# Reshaping a minibinder against PatD

The binder covered a mostly helical surface of the cyanobacterial heterocyst frequency control protein PatD. Lysine and arginine made one end of this surface positive, leucine and phenylalanine lay across the middle, and another arginine sat beside a short loop at the far end.

Target sequence: MILSEDRRQCYQELQRALEQLQRTAAQDNLDRAALAIEYTKVQQFFGNQIMKAESDELDASETPPEQSYLTEIHKQLRLLGTDVTFLQASRQPATAEARQTATIARLNTLIGYCGALLQKNSGSSGPAQIQN

Starting 65-residue binder: MSKAEEVKSELQSELQKAKDAGVDIDVIEALKNDLEDLIDSFDLDDDEMDYILDNFKAFVKEAIQ

The binder met the target with its second and third helices and the loop between them. Each variant was made from the working design, the best found up to that point, and compared with it. Nothing was measured experimentally; all structures and binding effects were computational predictions.

## 1. Position 35

Mutating L to A at position 35 was predicted to make the binder less potent. In helix 2, L35 had rested against target T82 and F86, whereas alanine made no lasting contact. A methyl group was probably too short to cover this patch.

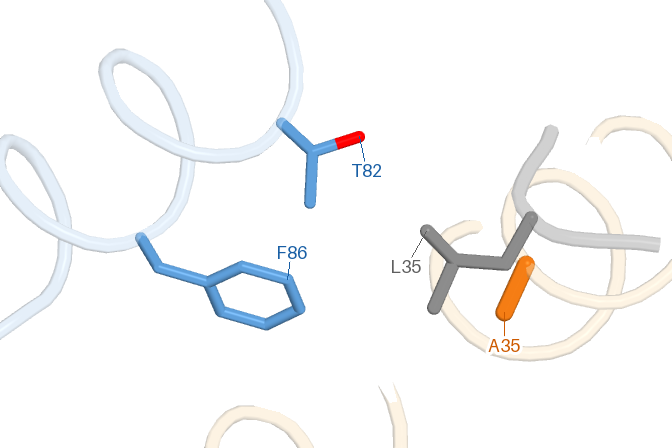
L to A at position 35 beside target T82 and F86, with the old side chain gray, the new one orange and target residues blue. Dashes in these pictures mark polar contacts in a single prediction; the text counts only contacts that most of the models share.

## 2. Position 55

Modelled binding after N to T at position 55 was weaker. Both side chains touched target F86 from helix 3, but only asparagine hydrogen-bonded to target R99. Losing touch with that arginine may explain the decline.

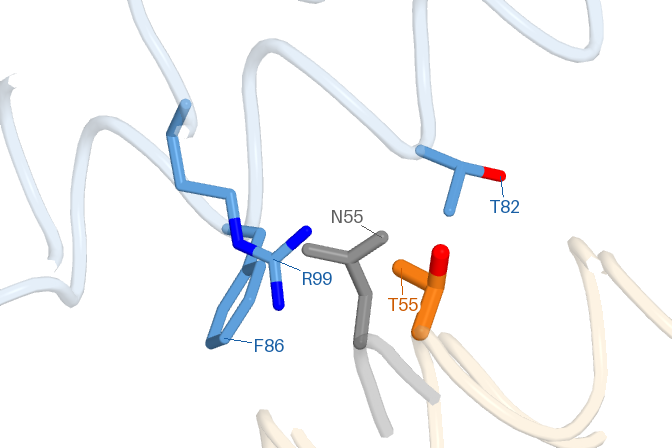
N to T at position 55, with target T82, F86 and R99.

## 3. Positions 37 and 42

Computed affinity following D to A at position 37 and F to D at position 42 turned out far lower. In helix 2, D37 had formed a salt bridge with target R78, while loop residue F42 had lain against target H74, K75 and R78. Neither replacement held a steady contact, and the ionic and aromatic losses could not be weighed separately.

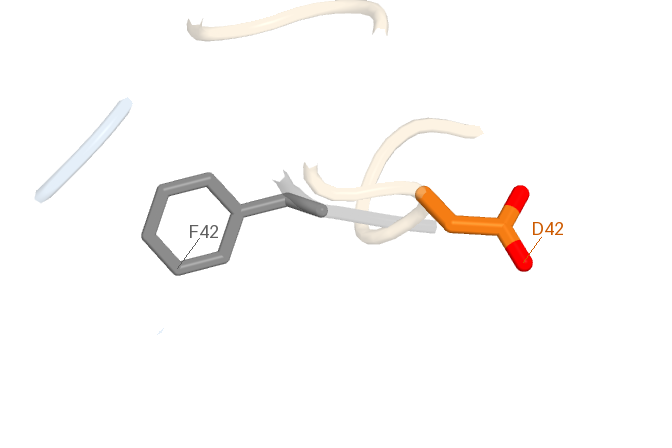
F to D at position 42, with the old binder overlaid on the new pose.

## 4. Positions 38 and 59

The variant with L to V at position 38 and F to M at position 59 was predicted to bind about as well as the working design. In helix 2, valine still touched target R78 but no longer reached target L79. In helix 3, methionine preserved the contacts with target F86 and A89, apparently serving as a nonpolar stand-in for the ring. Neither mutation was kept.

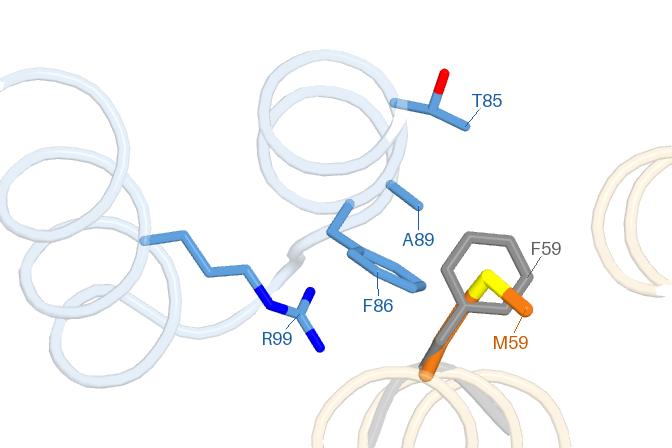
F to M at position 59, with target T85, F86, A89 and R99.

## 5. Position 56

In the model, F to Y at position 56 left the binder holding the target about as tightly. Either ring only grazed target F86 from helix 3, so the added hydroxyl probably had little to affect. The working design retained F56.

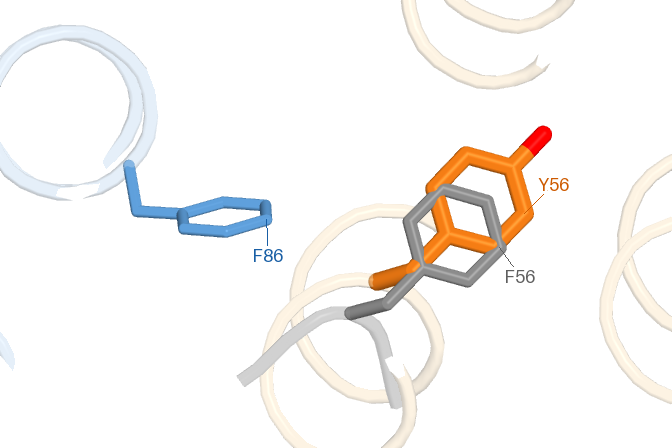
F to Y at position 56, with target F86.

## 6. Position 48

With E to R at position 48, affinity was expected to decrease sharply. In helix 3, E48 had formed a salt bridge with target K75 and a hydrogen bond with target Q76, despite lying near the target's acidic E72. Arginine paired with E72 instead, but put positive charge beside K75. That repulsion plausibly outweighed the new bridge.

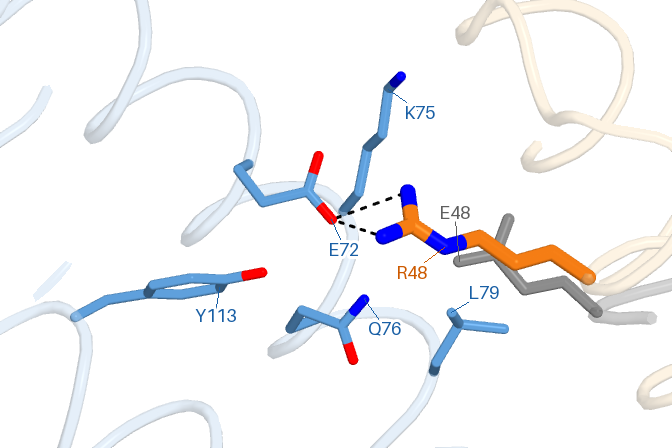
E to R at position 48, with target E72, K75, Q76 and L79.

## 7. Positions 38 and 58

Together, L to V at position 38 and A to P at position 58 rendered the binder less potent in the prediction. Valine again fell short of target L79, and position 58 only brushed target R99 before and after. Proline tends to disrupt helices, making strain in helix 3 a reasonable suspect, although it was not tested alone.

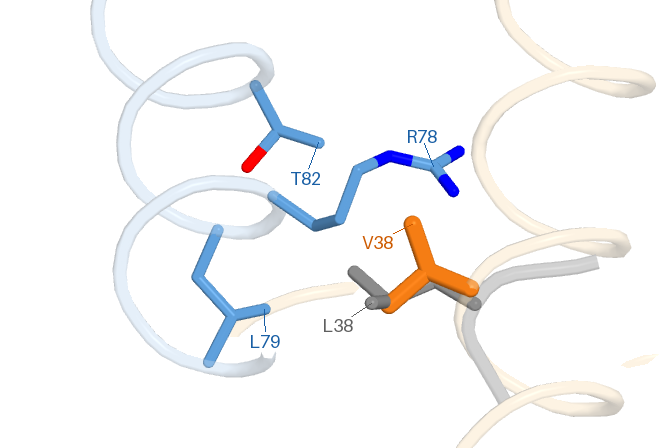
L to V at position 38, with target R78, L79 and T82.

## 8. Position 55

Predicted binding after N to D at position 55 was weaker. Aspartate stayed against target F86 and turned the hydrogen bond with target R99 into a salt bridge, but it also sat near target D83. Crowding negative charges beside an aromatic ring may have cost more than the bridge returned.

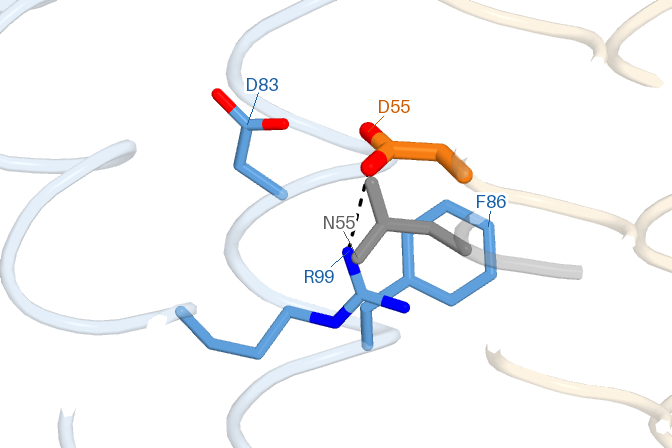
N to D at position 55, with target D83, F86 and R99.

## 9. Positions 44 and 48

Modelled affinity following L to V at position 44 and E to K at position 48 turned out much lower. In the binder's loop, valine scarcely reached target K75, which leucine had leaned against. Lysine gave up glutamate's contacts and brought like charge near that same target residue. Repulsion again seemed likely, though the shorter loop side chain may have contributed.

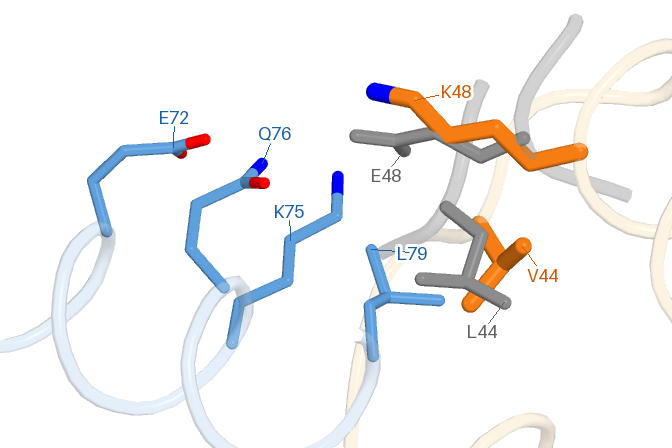
E to K at position 48 and L to V at position 44, with target E72, K75, Q76 and L79.

## 10. Positions 38 and 59

Versus the working design, the variant with L to V at position 38 and F to N at position 59 was predicted to be the stronger binder. Valine touched target R78 but not L79, while asparagine exchanged packing against target F86 and A89 for a hydrogen bond to target R99. Variant 4 differed only in having methionine at position 59, which suggested that a small polar residue suited this spot better. Both mutations entered the working design.

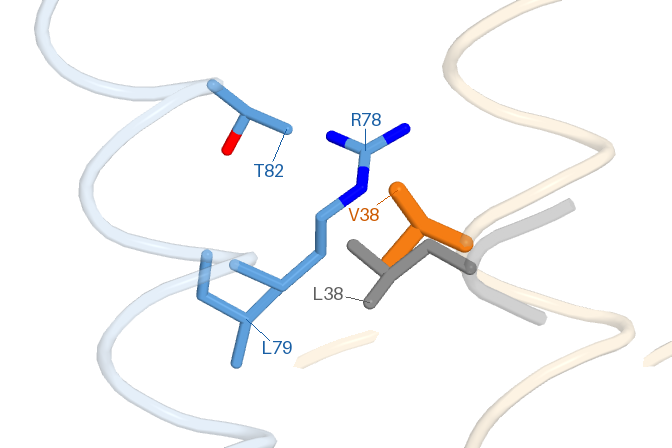
L to V at position 38, with target R78, L79 and T82.

## 11. Position 55

In the model, N to L at position 55 left the binder holding the target more tightly. Asparagine had touched target F86 and hydrogen-bonded to target R99; leucine nestled against both, probably matching the ring and the arginine's hydrocarbon stem. Binder F56 also settled against target F86, and binder I52 against target L79, although binder N59 lost its hydrogen bond. The mutation was carried forward.

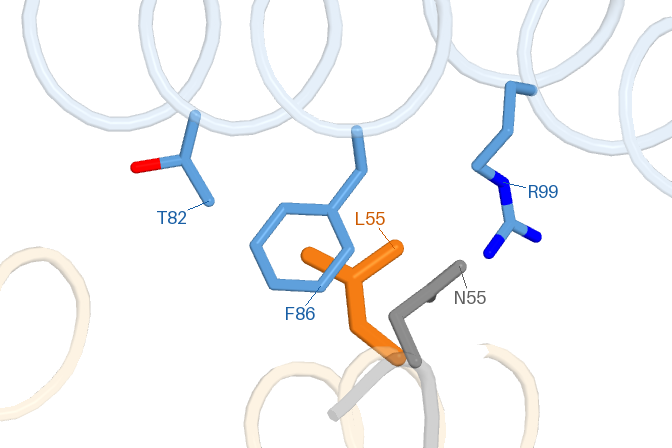
N to L at position 55, with target T82, F86 and R99.

## 12. Positions 31 and 48

With L to A at position 31 and E to N at position 48, affinity was expected to fall steeply. In helix 2, alanine still touched target F86, though it offered less nonpolar surface than leucine. Asparagine only skimmed target K75, giving up the salt bridge and the contacts with target Q76 and L79. This variant alone could not apportion the loss.

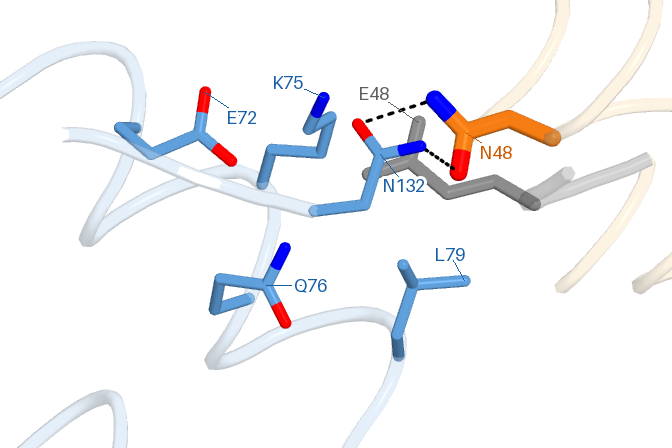
E to N at position 48, with target E72, K75, Q76 and L79.

## 13. Position 56

Mutating F to Y at position 56 was now predicted to make the binder far less potent. Tyrosine kept the contact with target F86 and added target T82, but binder L35 parted from F86 and binder E48 lost its hydrogen bond to target Q76. Unlike in variant 5, the ring already sat in the interface, where a hydroxyl may have disturbed the packing.

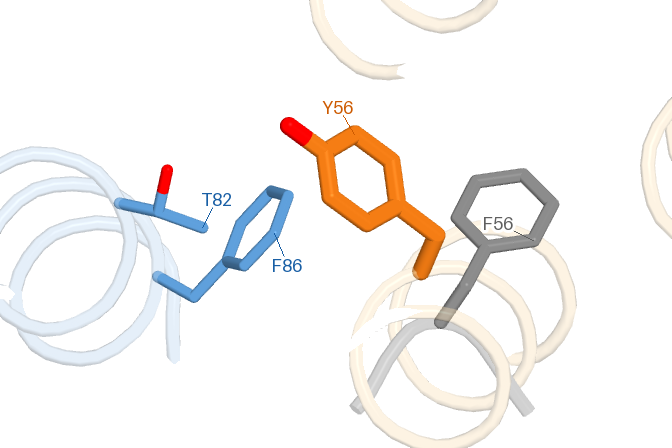
F to Y at position 56, with target T82 and F86.

## 14. Position 34

Computed binding after D to M at position 34 was about the same. This helix 2 position traded a salt bridge and a backbone hydrogen bond with target R78 for packing against target T82, T85 and F86. The exchange apparently balanced, and D34 stayed.

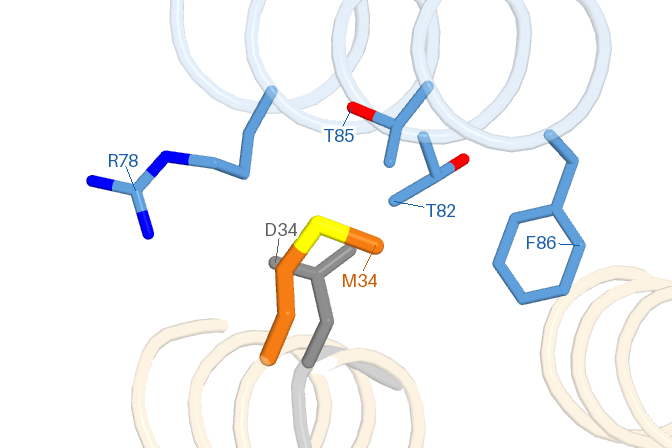
D to M at position 34, with target R78, T82, T85 and F86.

## 15. Position 48

Predicted affinity following E to N at position 48 turned out essentially unchanged, and the mutation was not kept. Asparagine lost the bonds to target K75 and Q76, so these appeared dispensable, perhaps because repulsion from target E72 vanished too. The result implicated alanine at position 31 in variant 12, either alone or in combination.

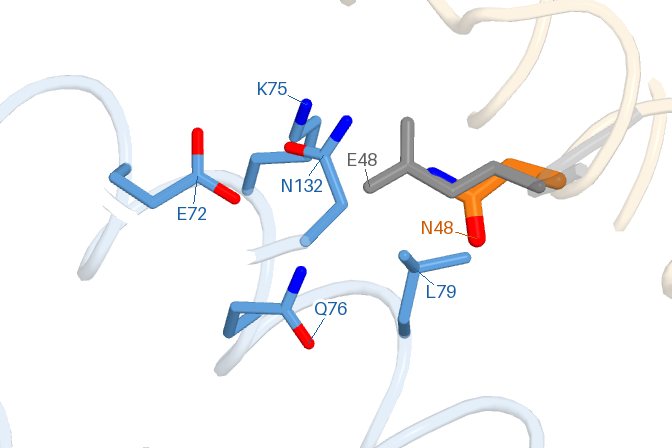
E to N at position 48, with target E72, K75, Q76, L79 and N132.

## 16. Positions 52 and 62

The variant with I to M at position 52 and E to D at position 62 was modelled as the weaker binder. Both positions lay in helix 3. Methionine only grazed target L79, where isoleucine had fitted closely. Aspartate kept the hydrogen bonds to target T95 and the backbone of target R91 and Q92, but lost target S90. Either loosening could have mattered, and neither mutation was kept.

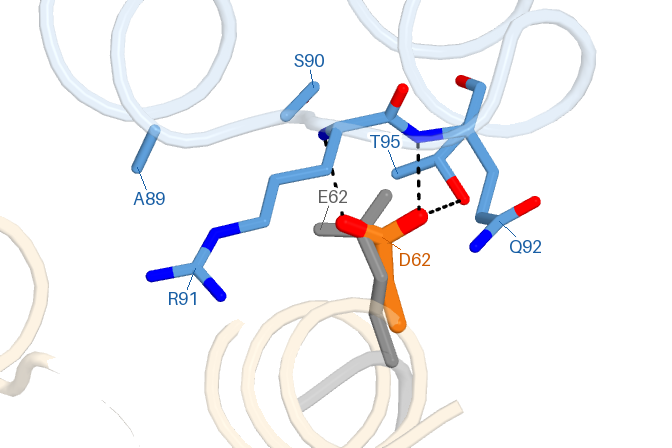
E to D at position 62, with target S90, R91, Q92 and T95.

## What PatD wants from a binder

The best design carried L to V at position 38, N to L at position 55 and F to N at position 59. It was predicted to bind better than the start, with a confidently modelled interface.

Final sequence: MSKAEEVKSELQSELQKAKDAGVDIDVIEALKNDLEDVIDSFDLDDDEMDYILDLFKANVKEAIQ

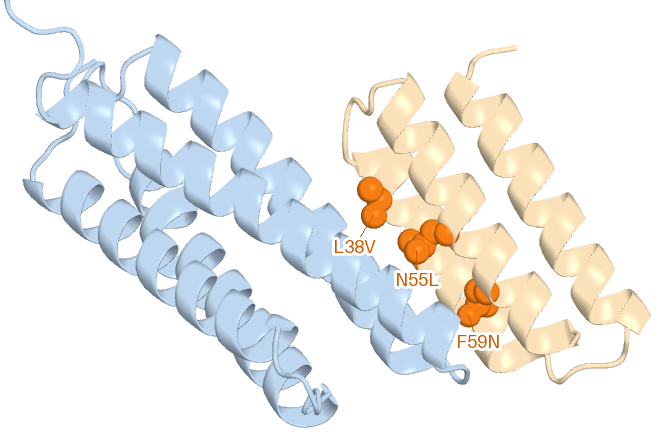
The final complex, with the target pale blue, the binder pale orange and side chains that differ from the start as orange spheres.

The predictions favored nonpolar cover over target L79, T82 and F86, supplied by binder L31, L35, I52, L55 and F56. Beside this core they favored a small polar asparagine at binder position 59, tested only alongside V38. At the ends, binder D37 paired with target R78, aromatic F42 covered the neighboring basic patch, and E62 hydrogen-bonded to the target's loop, although these binder positions were changed only in paired mutations. Binder position 34 accepted aspartate or methionine, and position 48 glutamate or asparagine.

In the binder, the predictions disfavored positive charge at position 48, alanine in place of the core leucines, threonine or aspartate at position 55, and tyrosine at position 56 once that ring had joined the interface. Proline within helix 3 was probably also best avoided.